# Nanobody substitutions against plastocyanin

The target is a bacterial plastocyanin.

Target sequence: MQFHPLLVAGAVVLASLPAAAAEHVLAQKGKAFSVKKLQVKVGDTVKFVNEDPFAHNVFSLSDAKSFDLGSFGQGGSKTVTLDKPGTVEVECAVHPDMRMVIEVGK

Starting nanobody, numbered sequentially along the chain: EVQLLESGGGEVQPGGSLRLSCAASGFLLSESTNSWYRQAPGKQREWVSTIFTDGNTEYAESVKGRFTISRDNAKNTLYLQMSSLRAEDTAVYYCATVVKFPIPPGIIVERYWGQGTLVTVKP

This is the structural model for those sequences.
């Protein structure tokens, strides 16, 4: 009794979807960032929203991400994409005590 | 080469006025964030004023209404007009600028400082 099943091995390649990048929204209010430290992953964006009745700025001199996003008034926002792992120190050019840190993980 | 060169400091009586200048070379002030800072003897350096690329200006509360920051893009020079000077304004004044450099595929951002100019308001 010979049994000869034709096995069609269909390899179902499950294409893994890339992990969705997150958007982190922070406020600038009372001359402070809404958090002092934020953990993000490579590919994430951070949106800074000005909730004060005067201008704010965000900039960083950090090697992991350097930027100066200029000034923006109340209700305005600016974004930055974190594309390398590392520590990103964020400051406001017009409020020297206004600082926070973004830690960018893989 | 980036250079910032302050001038215009000196001695002045209380209530007097001075204009500080910061001549920039190696980059355009019009495309950077430009600031004045000051450092009094025995104190930490403190922020005085900033002018942004769009011309928006901001001032420390201690100098609002007395100091005016401005920029002459044709001369690539930053100014601080100081009036109603007080003894507590005595300090070394520094210009500082945050400059973007295109380094493909991205940019780098660096801050540069001048060497300072001394302002002395007599007691």
């Amino acid at each position: 009794m010979q049994f000869h099943p034709l096995l069609v091995a269909g390899a179902v390649v499950l294409a893994s979807l890339p992990a969705a990048a997150a958007e982190h929204v922070l406020a600038q209010k009372g001359k402070a960032f809404s958090v002092k430290k934020l953990q993000v992953k490579v590919g994430d964006t951070v949106k800074f929203v000005n909730e004060d009745p005067f201008a704010h700025n965000v900039f960083s001199l950090s090697d992991a991400k350097s930027f100066d996003l200029g000034s923006f008034g109340q209700g305005g926002s600016k974004t930055v994409t974190l594309d390398k792992p590392g520590t990103v120190e964020v400051e406001c050019a017009v409020h020297p005590d206004m600082r926070m840190v973004i830690e960018v993980g893989k | 080469e980036v250079q910032l060169l302050e001038s215009g400091g000196g001695e002045v009586q209380p209530g007097g006025s001075l204009r500080l200048s910061c001549a920039a070379s190696g980059f355009l002030l019009s495309e950077s964030t430009n600031s004045w800072y000051r450092q009094a003897p025995g104190k930490q350096r403190e922020w005085v004023s900033t002018i942004f690329t769009d011309g928006n200006t901001e001032y420390a509360e201690s100098v609002k209404g007395r100091f005016t920051i401005s920029r002459d893009n044709a001369k690539n020079t930053l100014y601080l007009q100081m009036s109603s000077l007080r003894a507590e304004d005595t300090a070394v004044y520094y210009c500082a600028t945050v400059v973007k450099f295109p380094i493909p595929p991205g940019i780098i951002v660096e801050r540069y400082w001048g060497q300072g100019t001394l302002v002395t308001v007599k007691p």

All structures and binding outcomes here are computed predictions, with no measured affinities behind them.

## Step 1: E58D

What happens when the binder's E58, in CDR2, is shortened to aspartate?

Result: Predicted affinity is far lower, so the starting sequence remains the working design. E58 rests against the target's V94, whereas the variant cannot be placed reliably on the target. Aspartate keeps the charge but has one less methylene, so it may bring its carboxylate too close to that nonpolar side chain.

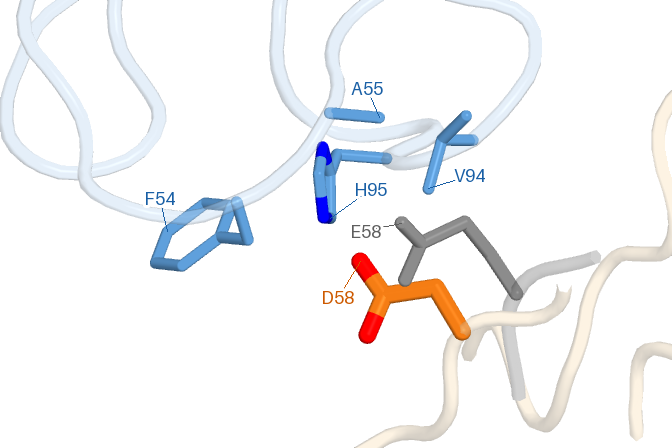
E58D near target A55 and V94, with the old side chain in gray, the new one in orange and target residues in blue. Throughout, dashed lines are the polar contacts of just the one model drawn; a bond that most other predictions lack is treated as absent in the text.

## Step 2: F52N + V98M

How does the binder fare with asparagine at 52 in CDR2 and methionine at 98 in CDR3?

Result: The pair comes out far behind in the prediction and is dropped. In the working design, the F52 ring lies across target N57, G70, S71, A93 and V94, while V98 touches target D68. The variant has no dependable binding position. A small amide probably cannot replace the ring's broad surface, though methionine may contribute to the loss.

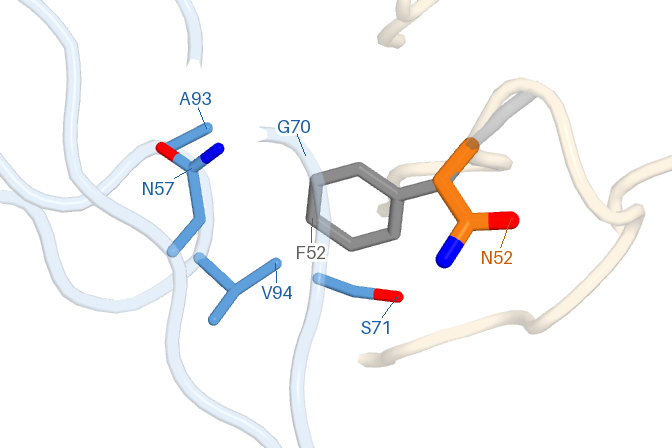
F52N overlaid on the earlier design's pose, beside target N57, G70, S71, A93 and V94.

## Step 3: F52K + E110L

What follows from lysine at binder position 52, together with leucine at 110 in CDR3?

Result: These substitutions are predicted to weaken binding greatly, and neither is kept. E110 only grazes the target's L61, while F52 has extensive contacts. No convincing complex emerges for the variant. Burying a charge where the ring sat is a plausible cost, but the two effects cannot be separated.

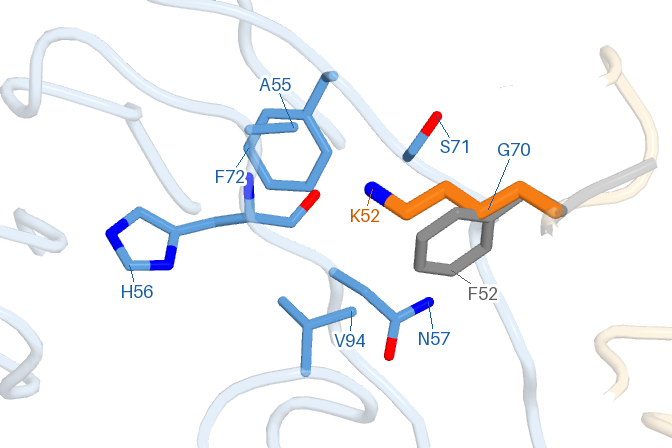
F52K overlaid on the earlier design's pose, near target N57, S71 and V94.

## Step 4: N56V + R111K

What is the effect of valine at 56 in the binder's CDR2 and lysine at 111 in its CDR3?

Result: Predicted affinity is far higher, and this becomes the working design. N56 only brushes target A55 and S71, whereas V56 settles against S71. K111 keeps both the positive charge of R111 and its contact with target L61. The firmer packing suggests that a compact nonpolar group suits position 56, although neither substitution is tested alone.

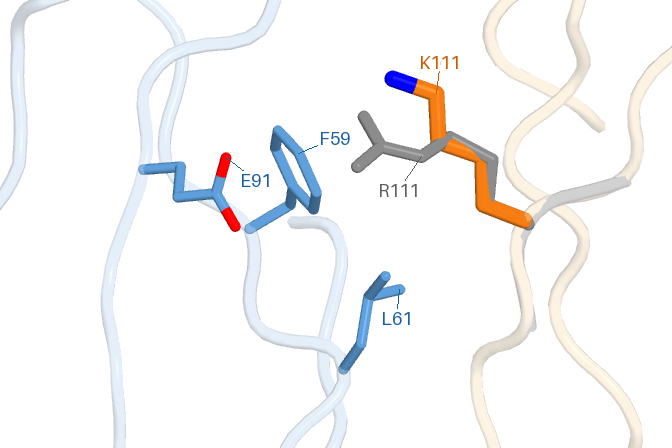
R111K with target F59, L61 and E91.

## Step 5: T53A + E58A

How do alanines at 53 and 58 in the binder's CDR2 compare with threonine and glutamate?

Result: The variant comes out ahead in the prediction, and both alanines are carried forward. Position 53 has no persistent target contact before or after. In the working design, E58 touches target A55 and V94 and hydrogen-bonds to the A55 backbone. A58 retains only the V94 contact, while elsewhere the backbone of binder V109 gains a hydrogen bond to target S66.

Set beside step 1, this suggests that a short side chain is acceptable next to target V94 if it is uncharged. A contribution from T53A remains possible.

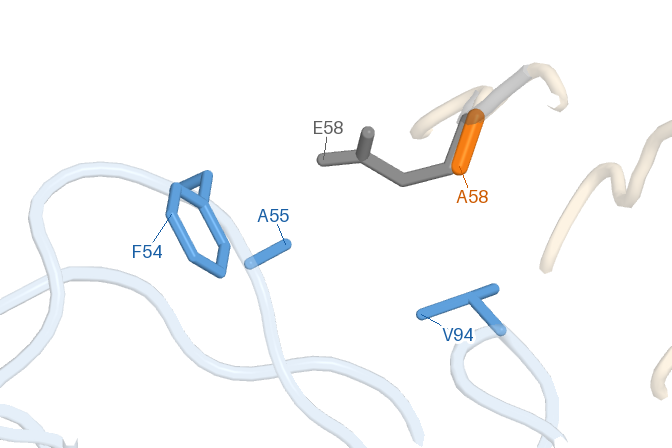
E58A with target F54, A55 and V94.

## Step 6: V109T

Does it matter if the binder's V109, in CDR3, trades a methyl group for a hydroxyl?

Result: Predicted affinity is essentially unchanged, and valine stays. Threonine has a similar branched shape and preserves both the packing against target S66 and F67 and the backbone hydrogen bond to S66. It adds a hydrogen bond to the F67 backbone. Binder K100 also gains one to the backbone of target D68, but binder V98 loses touch with target F59. The new bonds may only offset the lost packing and the cost of taking a hydroxyl out of water.

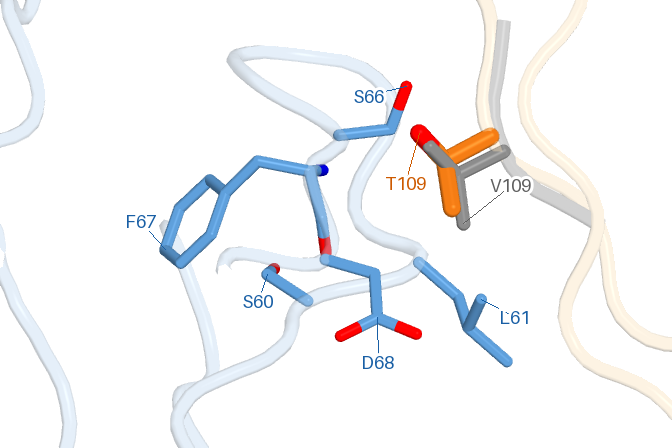
V109T with target S66, F67 and D68.

## Step 7: T33R + F52W

What do two larger binder residues do, arginine at 33 in CDR1 and tryptophan at 52?

Result: Binding is predicted to weaken sharply, so the working design stands. T33 hydrogen-bonds to the target's D68, and F52 covers the target patch around G70 and V94. The variant's placement is uncertain. Arginine could in principle pair with an aspartate, and tryptophan is still aromatic, but either may be too bulky for the space.

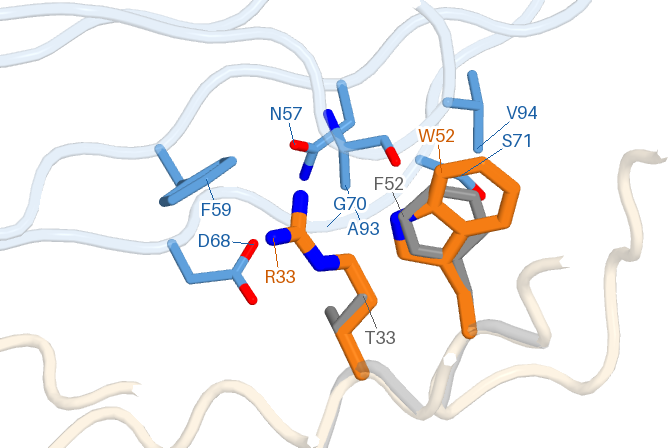
T33R + F52W overlaid on the earlier design's pose, near target N57, D68, G70 and V94.

## Step 8: D54L + V109I

How does the binder respond to leucine at 54 in CDR2 and isoleucine at 109?

Result: This pair falls far behind in the prediction and is set aside. D54 hydrogen-bonds to target S71, which a leucine side chain cannot do. V109 fits against target S66 and F67, where isoleucine would need more room. With no trustworthy model of the new complex, this step alone cannot show which change matters.

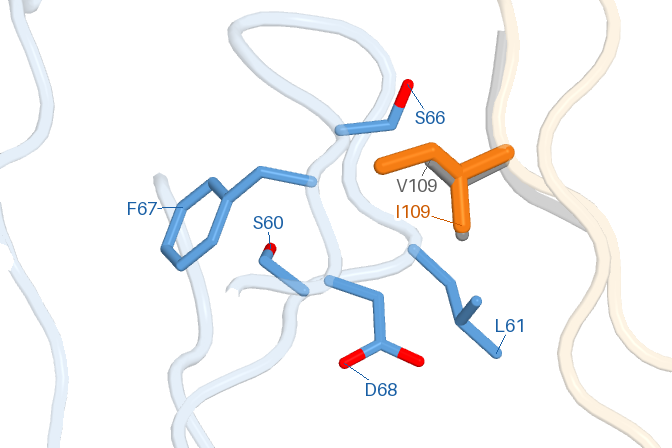
V109I overlaid on the earlier design's pose, near target L61, S66 and F67.

## Step 9: V109I

What does isoleucine at binder position 109 do by itself?

Result: Predicted affinity is again far lower, and V109 is retained. Valine packs against target S66 and F67 and bonds to S66 through its backbone, but with one extra carbon the binder finds no well-defined position. Isoleucine's particular shape may fit poorly against this loop, though the contacts do not establish why. V109I is enough to produce a loss like that in step 8, leaving the effect of D54L unknown.

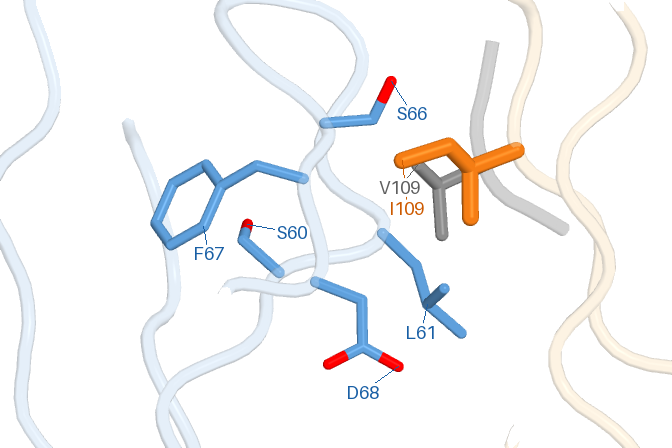
V109I with target S60, L61, S66, F67 and D68.

## Step 10: V98L

What changes when the binder's V98 is lengthened to leucine?

Result: The substitution is predicted to strengthen binding and joins the working design. V98 touches target F59 and D68, while L98 packs against F59 alone. Its neighbours in the binder engage target D68 further: K100 gains a hydrogen bond to its backbone, and V109 now touches it. Leucine's longer hydrocarbon chain probably suits the aromatic ring and may let CDR3 sit more snugly.

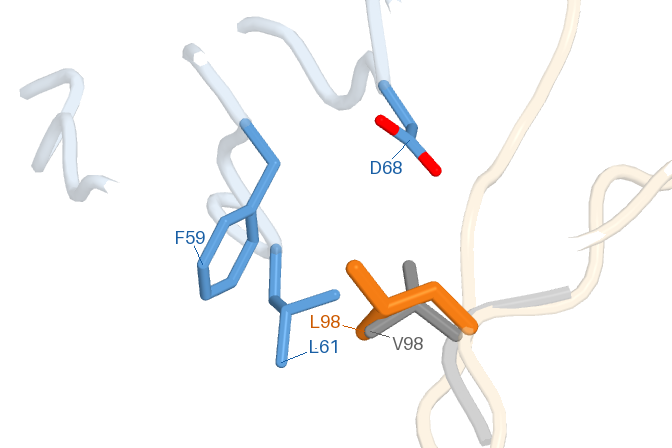
V98L with target F59, L61 and D68.

## Step 11: F52L + V109W

What if the binder has leucine at 52 and tryptophan at 109?

Result: The prediction puts this variant far behind, and it is not kept. L52 still reaches target N57, S71 and V94 but misses G70 and A93. W109 keeps valine's contacts with target S66, F67 and D68, including the backbone hydrogen bond to S66, but loses L61, which binder L98 now touches.

Binder V56 also separates from target S71, and K100 loses both its packing and its hydrogen bond with target D68. Less bulk at one site and more at the other may shift the whole interface.

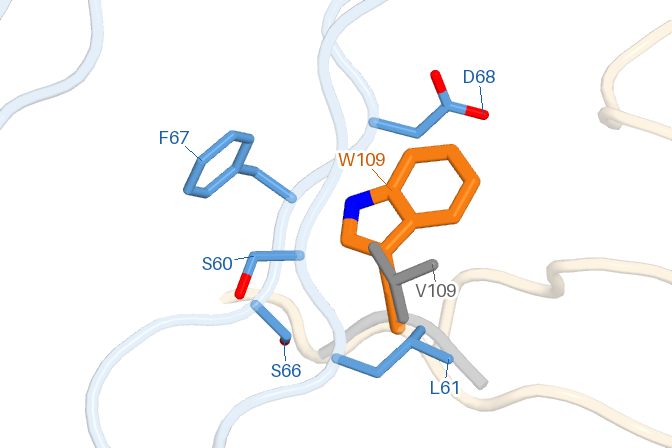
V109W with target L61, S66, F67 and D68.

## Step 12: L98D + K100M

How do aspartate at 98 and methionine at 100 affect the binder's CDR3?

Result: Predicted affinity is much lower, and both substitutions are discarded. L98 lies against target F59, while K100 rests on target D68 and bonds to its backbone. The variant yields no reliable arrangement to compare. It adds a negative charge and removes a positive one near the acidic D68, so repulsion and lost nonpolar packing are both plausible causes.

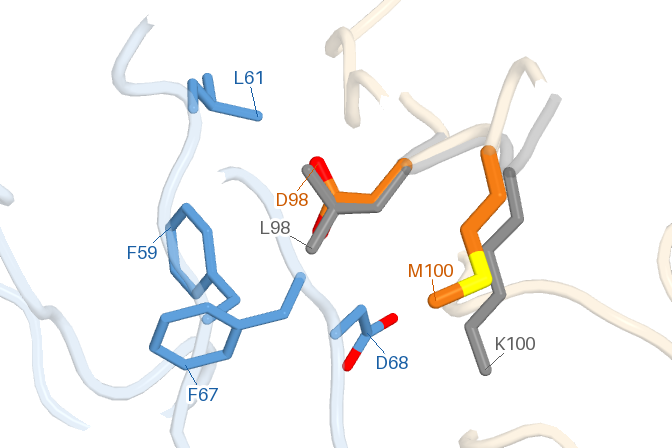
L98D + K100M overlaid on the earlier design's pose, near target F59 and D68.

## Step 13: F52H

How does histidine compare with phenylalanine at binder position 52?

Result: Histidine comes out far behind in the prediction, so F52 remains. The phenyl ring spans target N57, G70, S71, A93 and V94, whereas the variant has no clear binding mode. This single substitution isolates the importance of position 52. A ring alone is apparently insufficient, perhaps because histidine's is smaller and more polar.

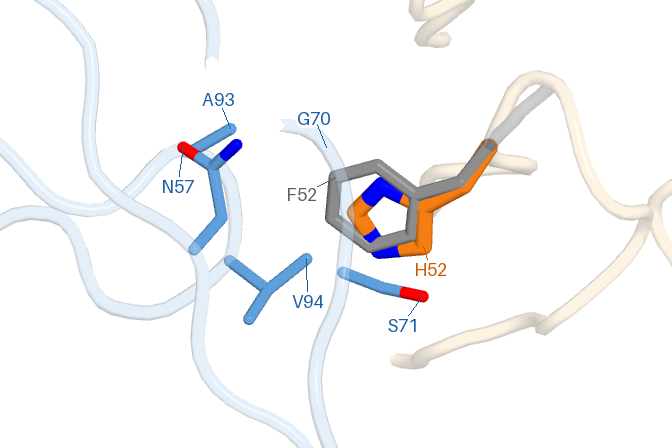
F52H overlaid on the earlier design's pose, beside target N57, G70, S71, A93 and V94.

## Step 14: I108V + V109T

What comes of pairing valine at 108 with threonine at 109 in the binder's CDR3?

Result: The variant is about level in the prediction, and the working design is unchanged. Either residue at 108 only skims target S66. T109 holds the backbone hydrogen bond to S66 and the packing against S66 and F67, but gives up target L61 and D68. Binder K100 also loses its contacts with D68. The contacts do not explain why these losses cost so little, but threonine is tolerated here as in step 6.

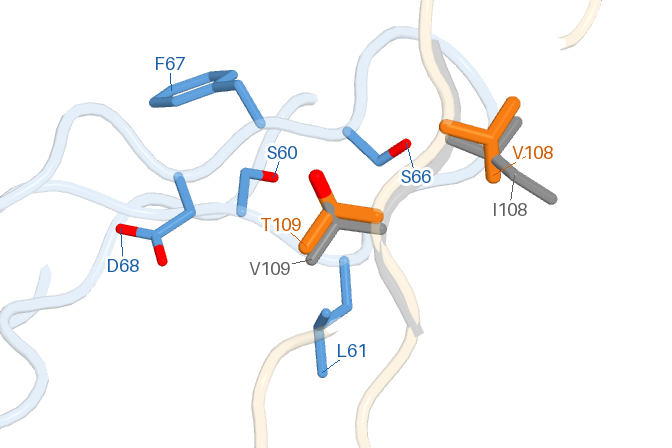
I108V + V109T with target L61, S66, F67 and D68.

## Step 15: F52S + L98Y

Where do serine at 52 and tyrosine at 98 leave the binder?

Result: Together they are predicted to weaken binding severely, and neither is adopted. The variant cannot be positioned with confidence. Serine would leave most of F52's target patch uncovered, and tyrosine may crowd the spot where L98 meets target F59. Either could account for the loss.

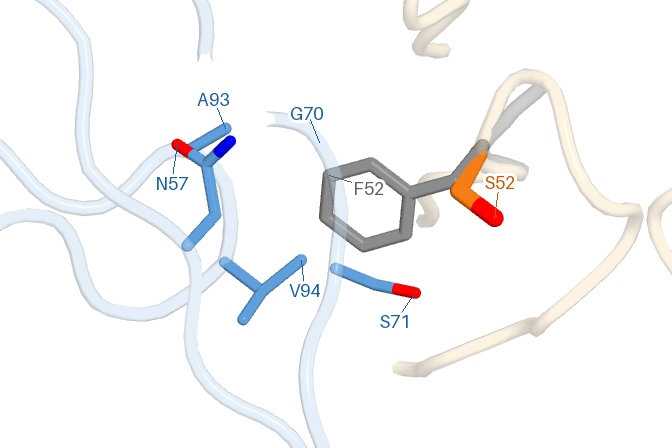
F52S overlaid on the earlier design's pose, near target N57, G70 and V94.

## Step 16: F52V + V109N

What happens with valine at binder position 52 and asparagine at 109?

Result: Predicted affinity is far lower, so the working design holds. No dependable complex is found. Valine is nonpolar but lacks the flat surface that F52 spreads from target N57 to V94. Asparagine changes both shape and polarity where V109 meets target L61, S66, F67 and D68. Poorer packing at either site is a reasonable explanation.

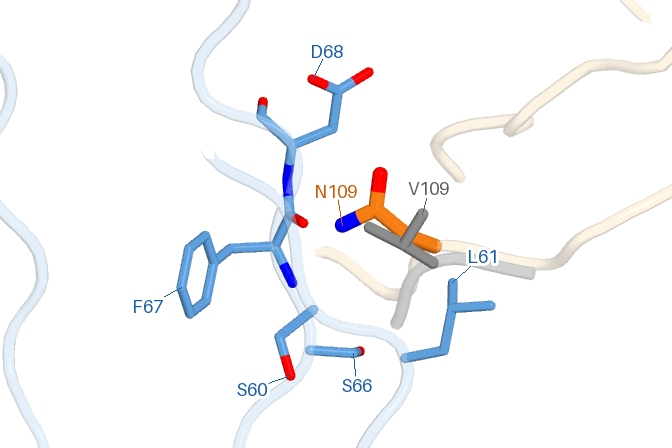
V109N overlaid on the earlier design's pose, near target L61, S66, F67 and D68.

## The best design and what the target favors

The best design in the series carries T53A + N56V + E58A + V98L + R111K, from steps 4, 5 and 10. Its predicted affinity is far higher than that of the start, and its interface is modelled with confidence.

Final sequence: EVQLLESGGGEVQPGGSLRLSCAASGFLLSESTNSWYRQAPGKQREWVSTIFADGVTAYAESVKGRFTISRDNAKNTLYLQMSSLRAEDTAVYYCATLVKFPIPPGIIVEKYWGQGTLVTVKP

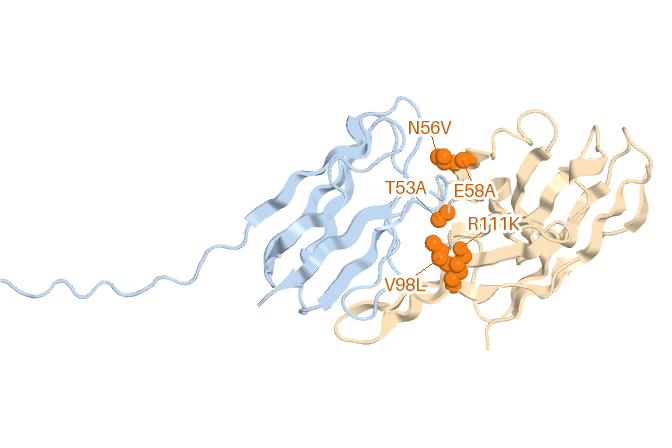
The final complex, with the target in pale blue, the binder in pale orange and side chains that differ from the start as orange spheres.

On this surface of plastocyanin loops, the predictions favor phenylalanine at binder position 52, covering target N57, G70, S71, A93 and V94. Every variant that replaces it falls far behind, although only histidine is tested alone. Nearby, they favor small uncharged side chains, with V56 against target S71 and A58 against target V94, each introduced alongside another substitution. Binder framework residues W47 and T50 also meet V94, and W47 reaches target P96, but neither is varied.

In CDR3, the predictions favor leucine at 98 against target F59, and valine or the similarly shaped threonine at 109 against target S66 and F67. The favored design also keeps hydrogen bonds from T33 and K100 to target D68 and from D54 to target S71, though their individual value is unresolved.

The clearest substitutions to avoid, by prediction, are histidine at 52, aspartate at 58 and isoleucine at 109. Making CDR3 more negative near target D68 also looks unfavorable. Overall, the predictions favor closely fitted nonpolar side chains, and extra hydrogen bonds or extra bulk do not by themselves bring a gain.